# Side-chain swaps in a nanobody designed against ClpS

The target was the ATP-dependent Clp protease adapter protein ClpS from Pseudomonadota.

Target sequence: MHAPSQIRLTFNQDHPEPHEHEDEGAGLAVQESKPVLQPPPLYKVVLFNDDYTPMDFVVEVLEVFFNMDREKATKIMLTVHTQGKAVCGLFTRDVAETKAMQVNQYARESQHPLLCEIEKDS

Starting nanobody, numbered sequentially rather than by an antibody scheme: QVQLQESGGGLVQAGGSLRLSCTTSGFIGGIKVMSWFRQAPGEEREFVGRILIRDGSTRYADSVKGRFTISRDNAKNTFYLQMNSLKTEDTAVYYCAALDPDEGTEYWGQGTQVTVSS

Computed backbone of the complex, before any changes:
Amino acid sequence: MHAPSQIRLTFNQDHPEPHEHEDEGAGLAVQESKPVLQPPPLYKVVLFNDDYTPMDFVVEVLEVFFNMDREKATKIMLTVHTQGKAVCGLFTRDVAETKAMQVNQYARESQHPLLCEIEKDS
Amino acid sequence: QVQLQESGGGLVQAGGSLRLSCTTSGFIGGIKVMSWFRQAPGEEREFVGRILIRDGSTRYADSVKGRFTISRDNAKNTFYLQMNSLKTEDTAVYYCAALDPDEGTEYWGQGTQVTVSS
């Protein structure tokens, strides 16, 4: 028996998000073909400090998942350490959720308790 | 599109050494991390160590630190796990993995058995 080589690319999607907007059936109002003018809301991806995750691992995460160079990653790591948390980037919701899941999975696999969460950017 | 192949596993006596190879094929331009994991029967897969493609830096699980070394051949798409001072608890199937964080994809080899006898 082979170990499965196809580990599912899992961001937590137990079912597709409903894409349908049921209000399309309420065509009594004039519909325009124009797209919605508001951009989608953005989400911060935030790393949190803890007493156990090595500083060089935090730098590694910032370089690998957020495409930071070493100097920027070090500055953000120091902000995590001194301020308790830092924003690593702004993304649309789906991208931010995926980034947080990847970081948390990578940290757990690397045996570190580093926590990454998203916050809506108000 | 990235394929990984482990080799070099086998039976070895406690205190001995083995070197595992992970040969990559296909396009690897987005891969940023190459890792080794292991899984003993009935247990969860366990991190062993990783090497960053960017600068070659390594990190190891505490259980193998000082005994195992990850390296790569700069001229080839091959990286190695040198395992020294092997213990019976090192018995496992060893997997190499490659992470492309921009695609959100982690590629896995099929594994190679390492058995350490006392």

All structures and binding effects described here were predicted, not measured.

## G29S + V33P

The first candidate made two CDR1 swaps in the starting design, which served as the template until a better one replaced it. G29 had no lasting target contact, while V33 rested against target V64 and Y106. The predicted verdict was a loss. S29 found no partner, and P33 kept V64 but lost Y106. That missing contact may have mattered, although the proline was never tested alone.

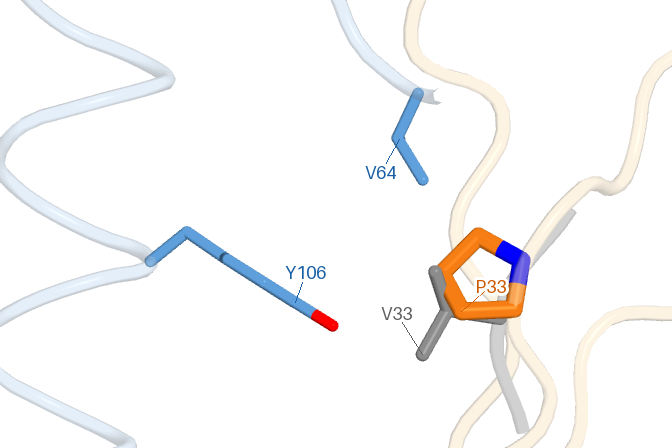
Binder swap V33P beside target V64 and Y106, with the old side chain gray, the new one orange and target residues blue. The close-ups each come from a single predicted structure, whose polar contacts are dashed; the description keeps to bonds found in a majority of the models.

## L52Q

L52, in CDR2, lay against target E60 and was exchanged for polar glutamine. Relative to the template, L52Q was predicted to bind far worse. The nanobody could not be placed reliably on ClpS, so there were no trustworthy contacts to explain the result.

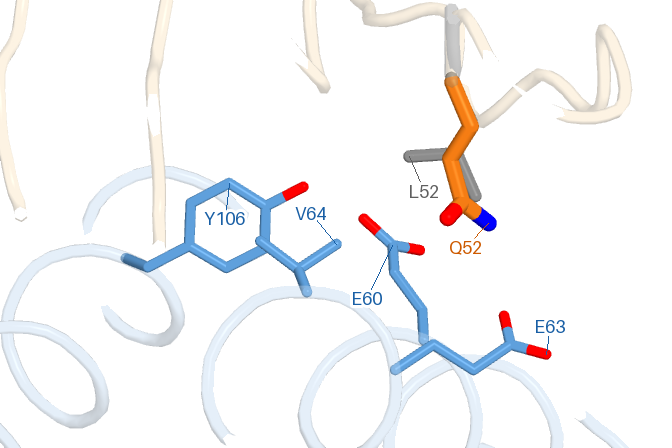
L52Q laid onto the template's pose, with target E60, E63, V64 and Y106.

## P101F + G104Q

Two CDR3 residues were enlarged together. P101 nestled against target V64 and F65 and made a backbone hydrogen bond to target Q102, which G104 only grazed. Predicted recognition of ClpS was far poorer than with the template. No dependable binding arrangement emerged. The extra bulk may have crowded the loop, but either swap could have been responsible.

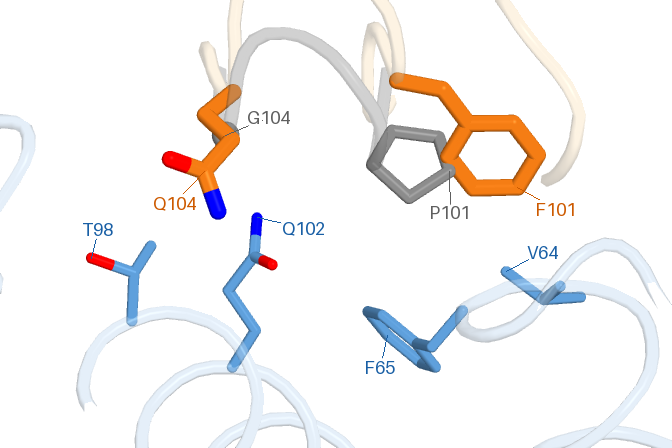
P101F + G104Q laid onto the template's pose, with target V64, F65, T98 and Q102.

## G29S + E106R

This candidate paired serine at the noncontacting G29 with a charge reversal in CDR3, where E106 sat near the similarly negative target E109. Modelled in complex with ClpS, it appeared to be a stronger binder and became the template.

R106 formed a salt bridge with E109, while S29 still had no steady partner. Turning repulsion into attraction was a plausible explanation, though the swaps had not been separated. Elsewhere, binder R54 came close to the positive target R70.

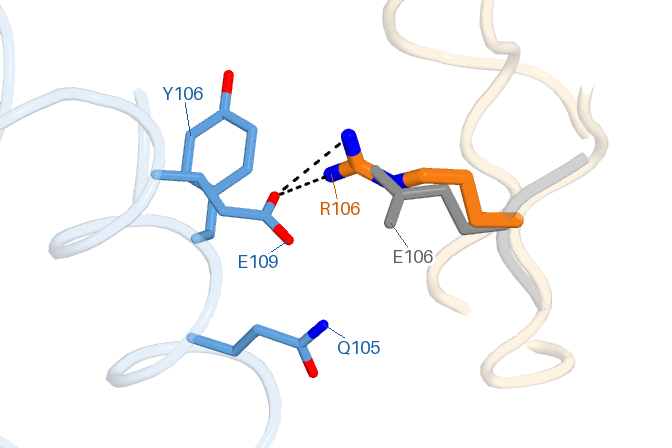
E106R with target Q105, Y106 and E109.

## R50Y

Tyrosine replaced R50, a CDR2 residue that formed a salt bridge with target E60. The mutant was expected to bind far less tightly than the template. Its position on ClpS was left uncertain. A neutral ring cannot supply arginine's charge, so losing the ion pair was a likely cause.

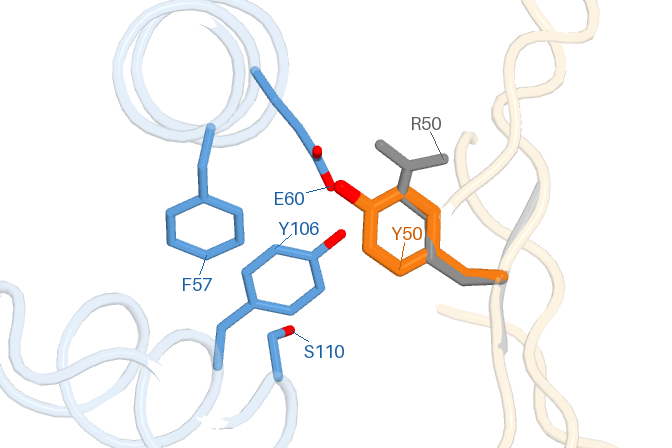
R50Y laid onto the template's pose, with target F57, E60, Y106 and S110.

## P101L

P101, seated on target V64 and F65, was changed to leucine. The computed verdict was a large loss. L101 touched the same residues, but binder K32 lost its hydrogen bond to the V64 backbone. Hydrophobicity alone seemed insufficient here; proline's compact, rigid ring probably helped the neighbouring loops sit closely on the target.

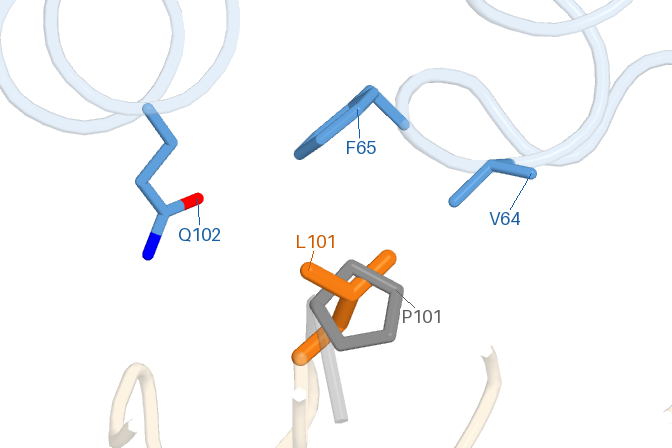
P101L with target V64, F65 and Q102.

## S29G

S29, which had no consistent contact with ClpS, was returned to glycine. Relative to the template, S29G was predicted to bind about the same, so serine stayed.

G29 made no steady contact either. Binder R54 gained a hydrogen bond to the target M68 backbone, and binder R59 traded its salt bridge with target D56 for a hydrogen bond to target S110, which binder F47 stopped touching. Because this candidate differed from the start only by E106R, it pointed to that swap as the source of the earlier gain.

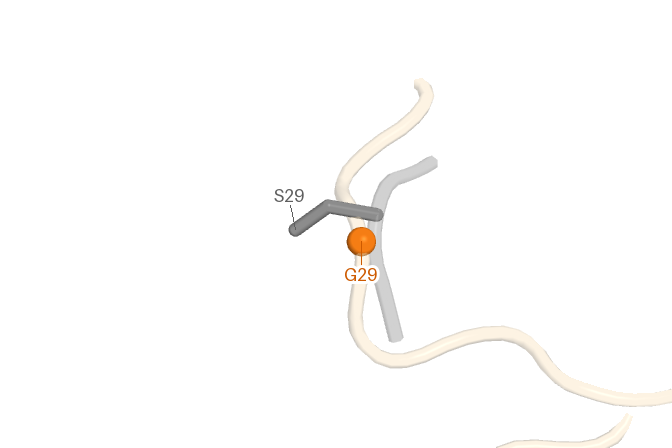
S29G, with no target residue near enough to be drawn.

## L52M

Flexible methionine replaced L52 beside target E60. Computed recognition of ClpS was roughly equal to that of the template, which was retained. M52 reached both E60 and target V64, but the nanobody shifted, parting binder V33 from target Y106 and binder F47 from target E109. These changes may have cancelled out.

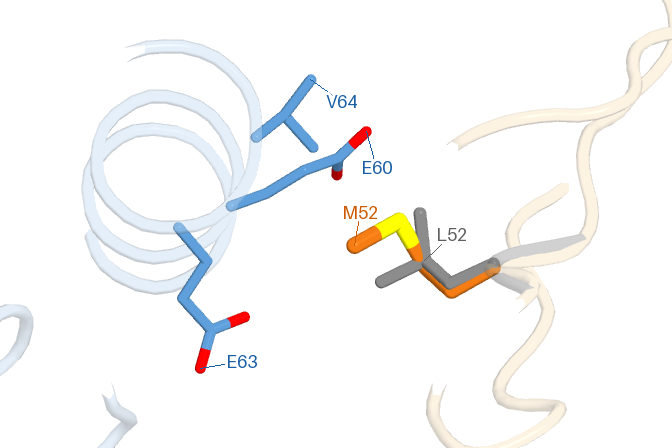
L52M with target E60, E63 and V64, the old binder laid onto the new pose.

## K32Q

In CDR1, K32 leaned on target V64 and hydrogen-bonded to both its backbone and target N67. With glutamine in its place, the modelled nanobody appeared to be a weaker binder. Q32 only brushed those residues, and binder F47 lost contact with target E109. The shorter, neutral side chain probably could not reproduce lysine's reach and bonding.

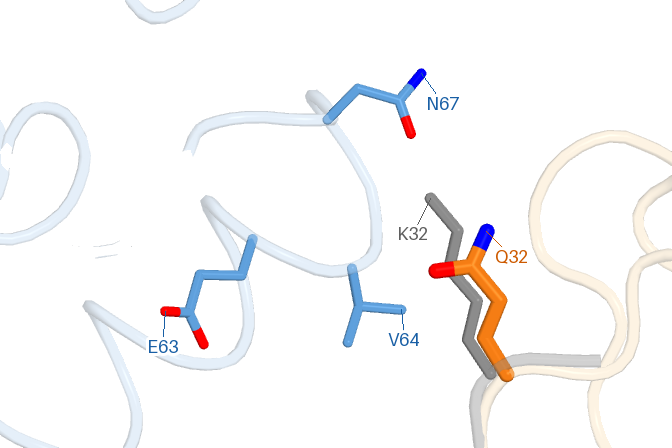
K32Q with target E63, V64 and N67.

## R106D

Aspartate replaced R106, the salt-bridge partner of target E109. The mutant was expected to bind less tightly than the template. The nanobody moved, D106 settled against target P4, and binder V33 lost target Y106. As with the original glutamate, a negative charge seemed poorly suited to the neighbourhood of E109.

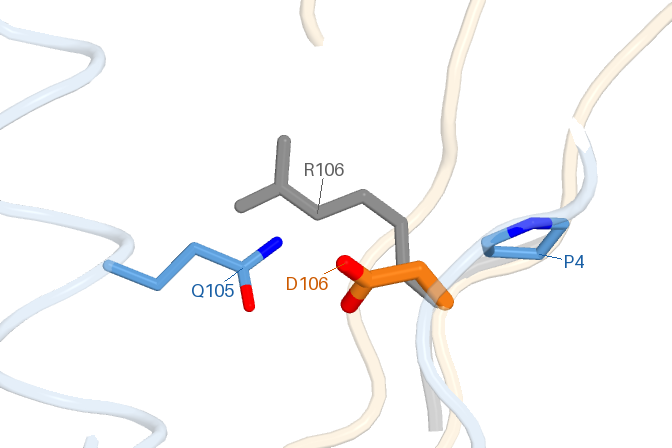
R106D with target P4 and Q105, the old binder laid onto the new pose.

## R106Y

The same arginine, paired with target E109, was next changed to tyrosine. The prediction came out as a loss. The new tyrosine hydrogen-bonded to E109, suggesting that a neutral polar contact was worth less here than a salt bridge.

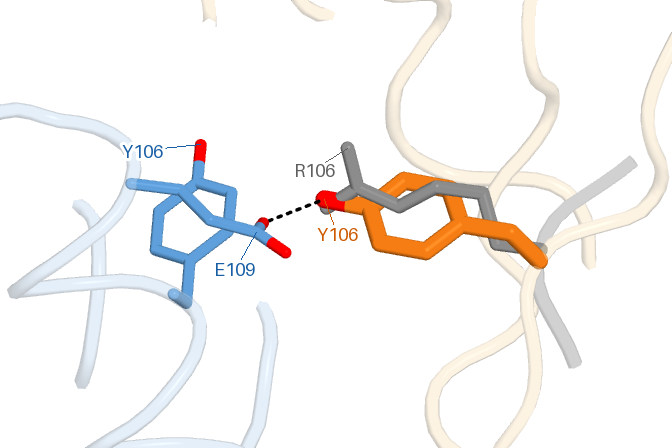
Binder swap R106Y with the target's Y106 and E109.

## K32L

Leucine replaced K32, which touched target V64 and hydrogen-bonded to its backbone and to target N67. Relative to the template, K32L was predicted to bind far worse. L32 still touched V64 but made neither bond, and separating binder R54 from target R70 did not compensate. Together with K32Q, this suggested that lysine's charged tip mattered more than its hydrocarbon stem.

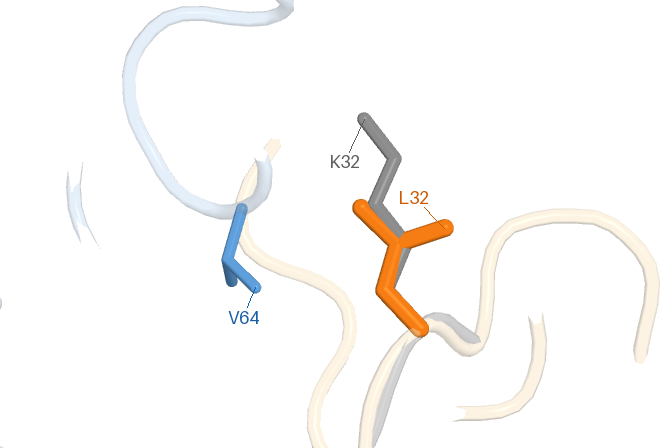
K32L with target V64.

## R54E

This swap reversed the charge of R54 in CDR2, which lay against target E63 in a salt bridge but also neared target R70. Predicted recognition about matched that of the template, so arginine remained. E54 held no stable contact with ClpS. Giving up an attraction and a repulsion together may have left little net change.

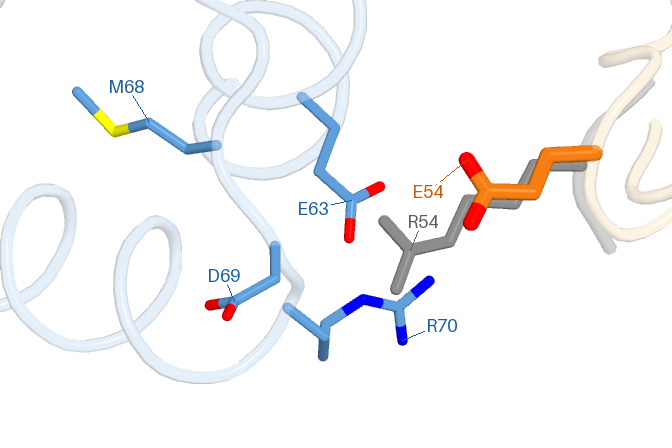
R54E with target E63, M68, D69 and R70.

## L52Q with G29S + E106R in place

L52, still resting on target E60, was again exchanged for glutamine. Modelled with ClpS, this variant appeared to be a stronger binder and became the template.

Q52 kept the E60 contact, while binder R50 now lay against target Y106 and hydrogen-bonded to it and to target S110. Binder R54 moved clear of target R70, although binder K32 lost its bond to the target V64 backbone and binder F47 left S110. The benefit was probably indirect, arising through R50. The same swap had fared far worse in the starting design, so its effect depended on the surrounding sequence, for reasons the contacts did not reveal.

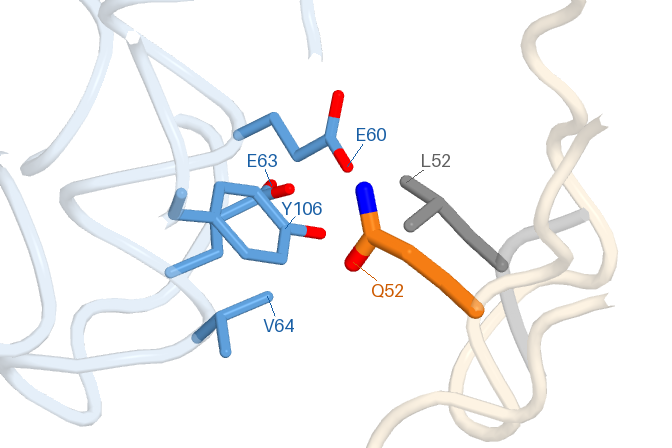
L52Q with target E60, E63, V64 and Y106.

## D55S + P101G

Serine replaced D55 in CDR2, which paired with target R70 but sat near the negative target E63. Glycine replaced P101, which contacted target V64, F65 and Q102. The double mutant was expected to bind far less tightly than the template.

S55 scarcely reached R70, G101 only skimmed target V64, F65 and K99, and binder D102 lost its salt bridge with K99. A looser CDR3 would fit the other proline replacements, but D55S could also have contributed.

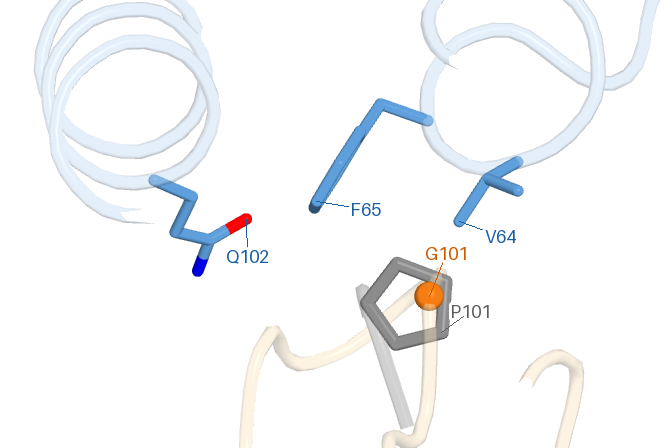
P101G with target V64, F65 and Q102.

## G104A

Alanine added a methyl group at G104, which lightly touched target T98 and Q102. The predicted verdict was a gain, and the candidate became the template. A104 fitted against Q102, and binder D102 gained a hydrogen bond to target N67. The methyl probably filled a small gap and may have steadied CDR3.

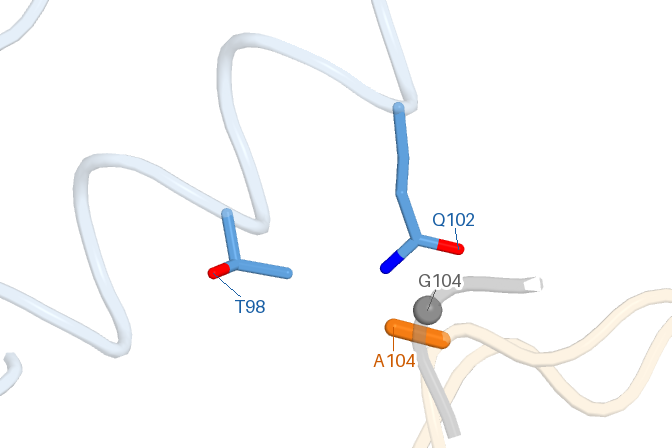
G104A with target T98 and Q102.

## A104S + R106H

Serine replaced A104 against target Q102, and histidine replaced R106 opposite target E109. Relative to the template, the pair was predicted to bind far worse. Both contacts dwindled to glancing ones, and binder D102 lost its bond to target N67. Serine's polarity and histidine's shorter, mostly neutral side chain were both plausible causes, but their effects were not separated.

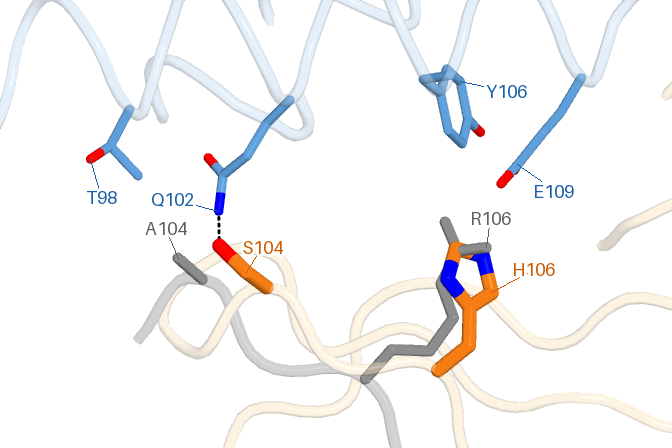
A104S + R106H with target T98, Q102, Y106 and E109.

## What ClpS wanted from a binder

The best design carried G29S + L52Q + G104A + E106R. It had a confidently modelled interface and was predicted to bind far better than the start.

Final sequence: QVQLQESGGGLVQAGGSLRLSCTTSGFISGIKVMSWFRQAPGEEREFVGRIQIRDGSTRYADSVKGRFTISRDNAKNTFYLQMNSLKTEDTAVYYCAALDPDEATRYWGQGTQVTVSS

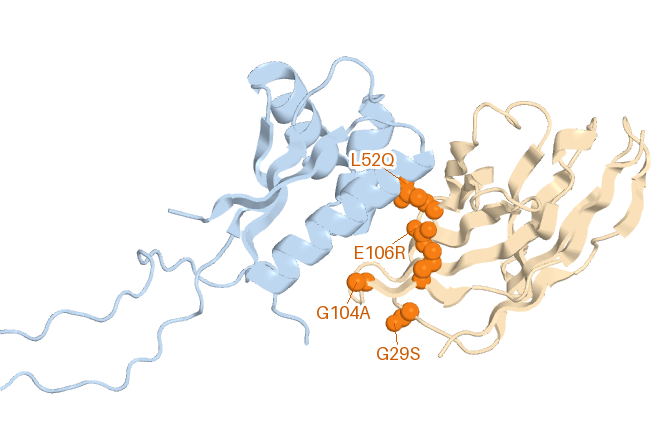
The final complex, with ClpS pale blue, the nanobody pale orange and side chains that differ from the start as orange spheres.

The predictions favored a snug nonpolar centre on the target's helices. Binder V33, L99 and P101 covered target V64, F65 and Y106, with proline preferred at 101 and a small alanine at 104 against target Q102. Framework residues F37 and F47 rested on target E109.

Around that centre, they favored complementary charges: binder R50 and R59 facing target E60 and D56, binder R106 facing target E109, and binder D102 facing target K99. Lysine suited binder position 32, where it bonded to target N67. Glutamine helped at binder position 52 only with G29S + E106R present, while positions 29 and 54 tolerated the single swaps tried.

The predictions disfavored replacing binder P101, removing the positive charge from K32 or R50, and placing an acidic or neutral side chain at binder position 106.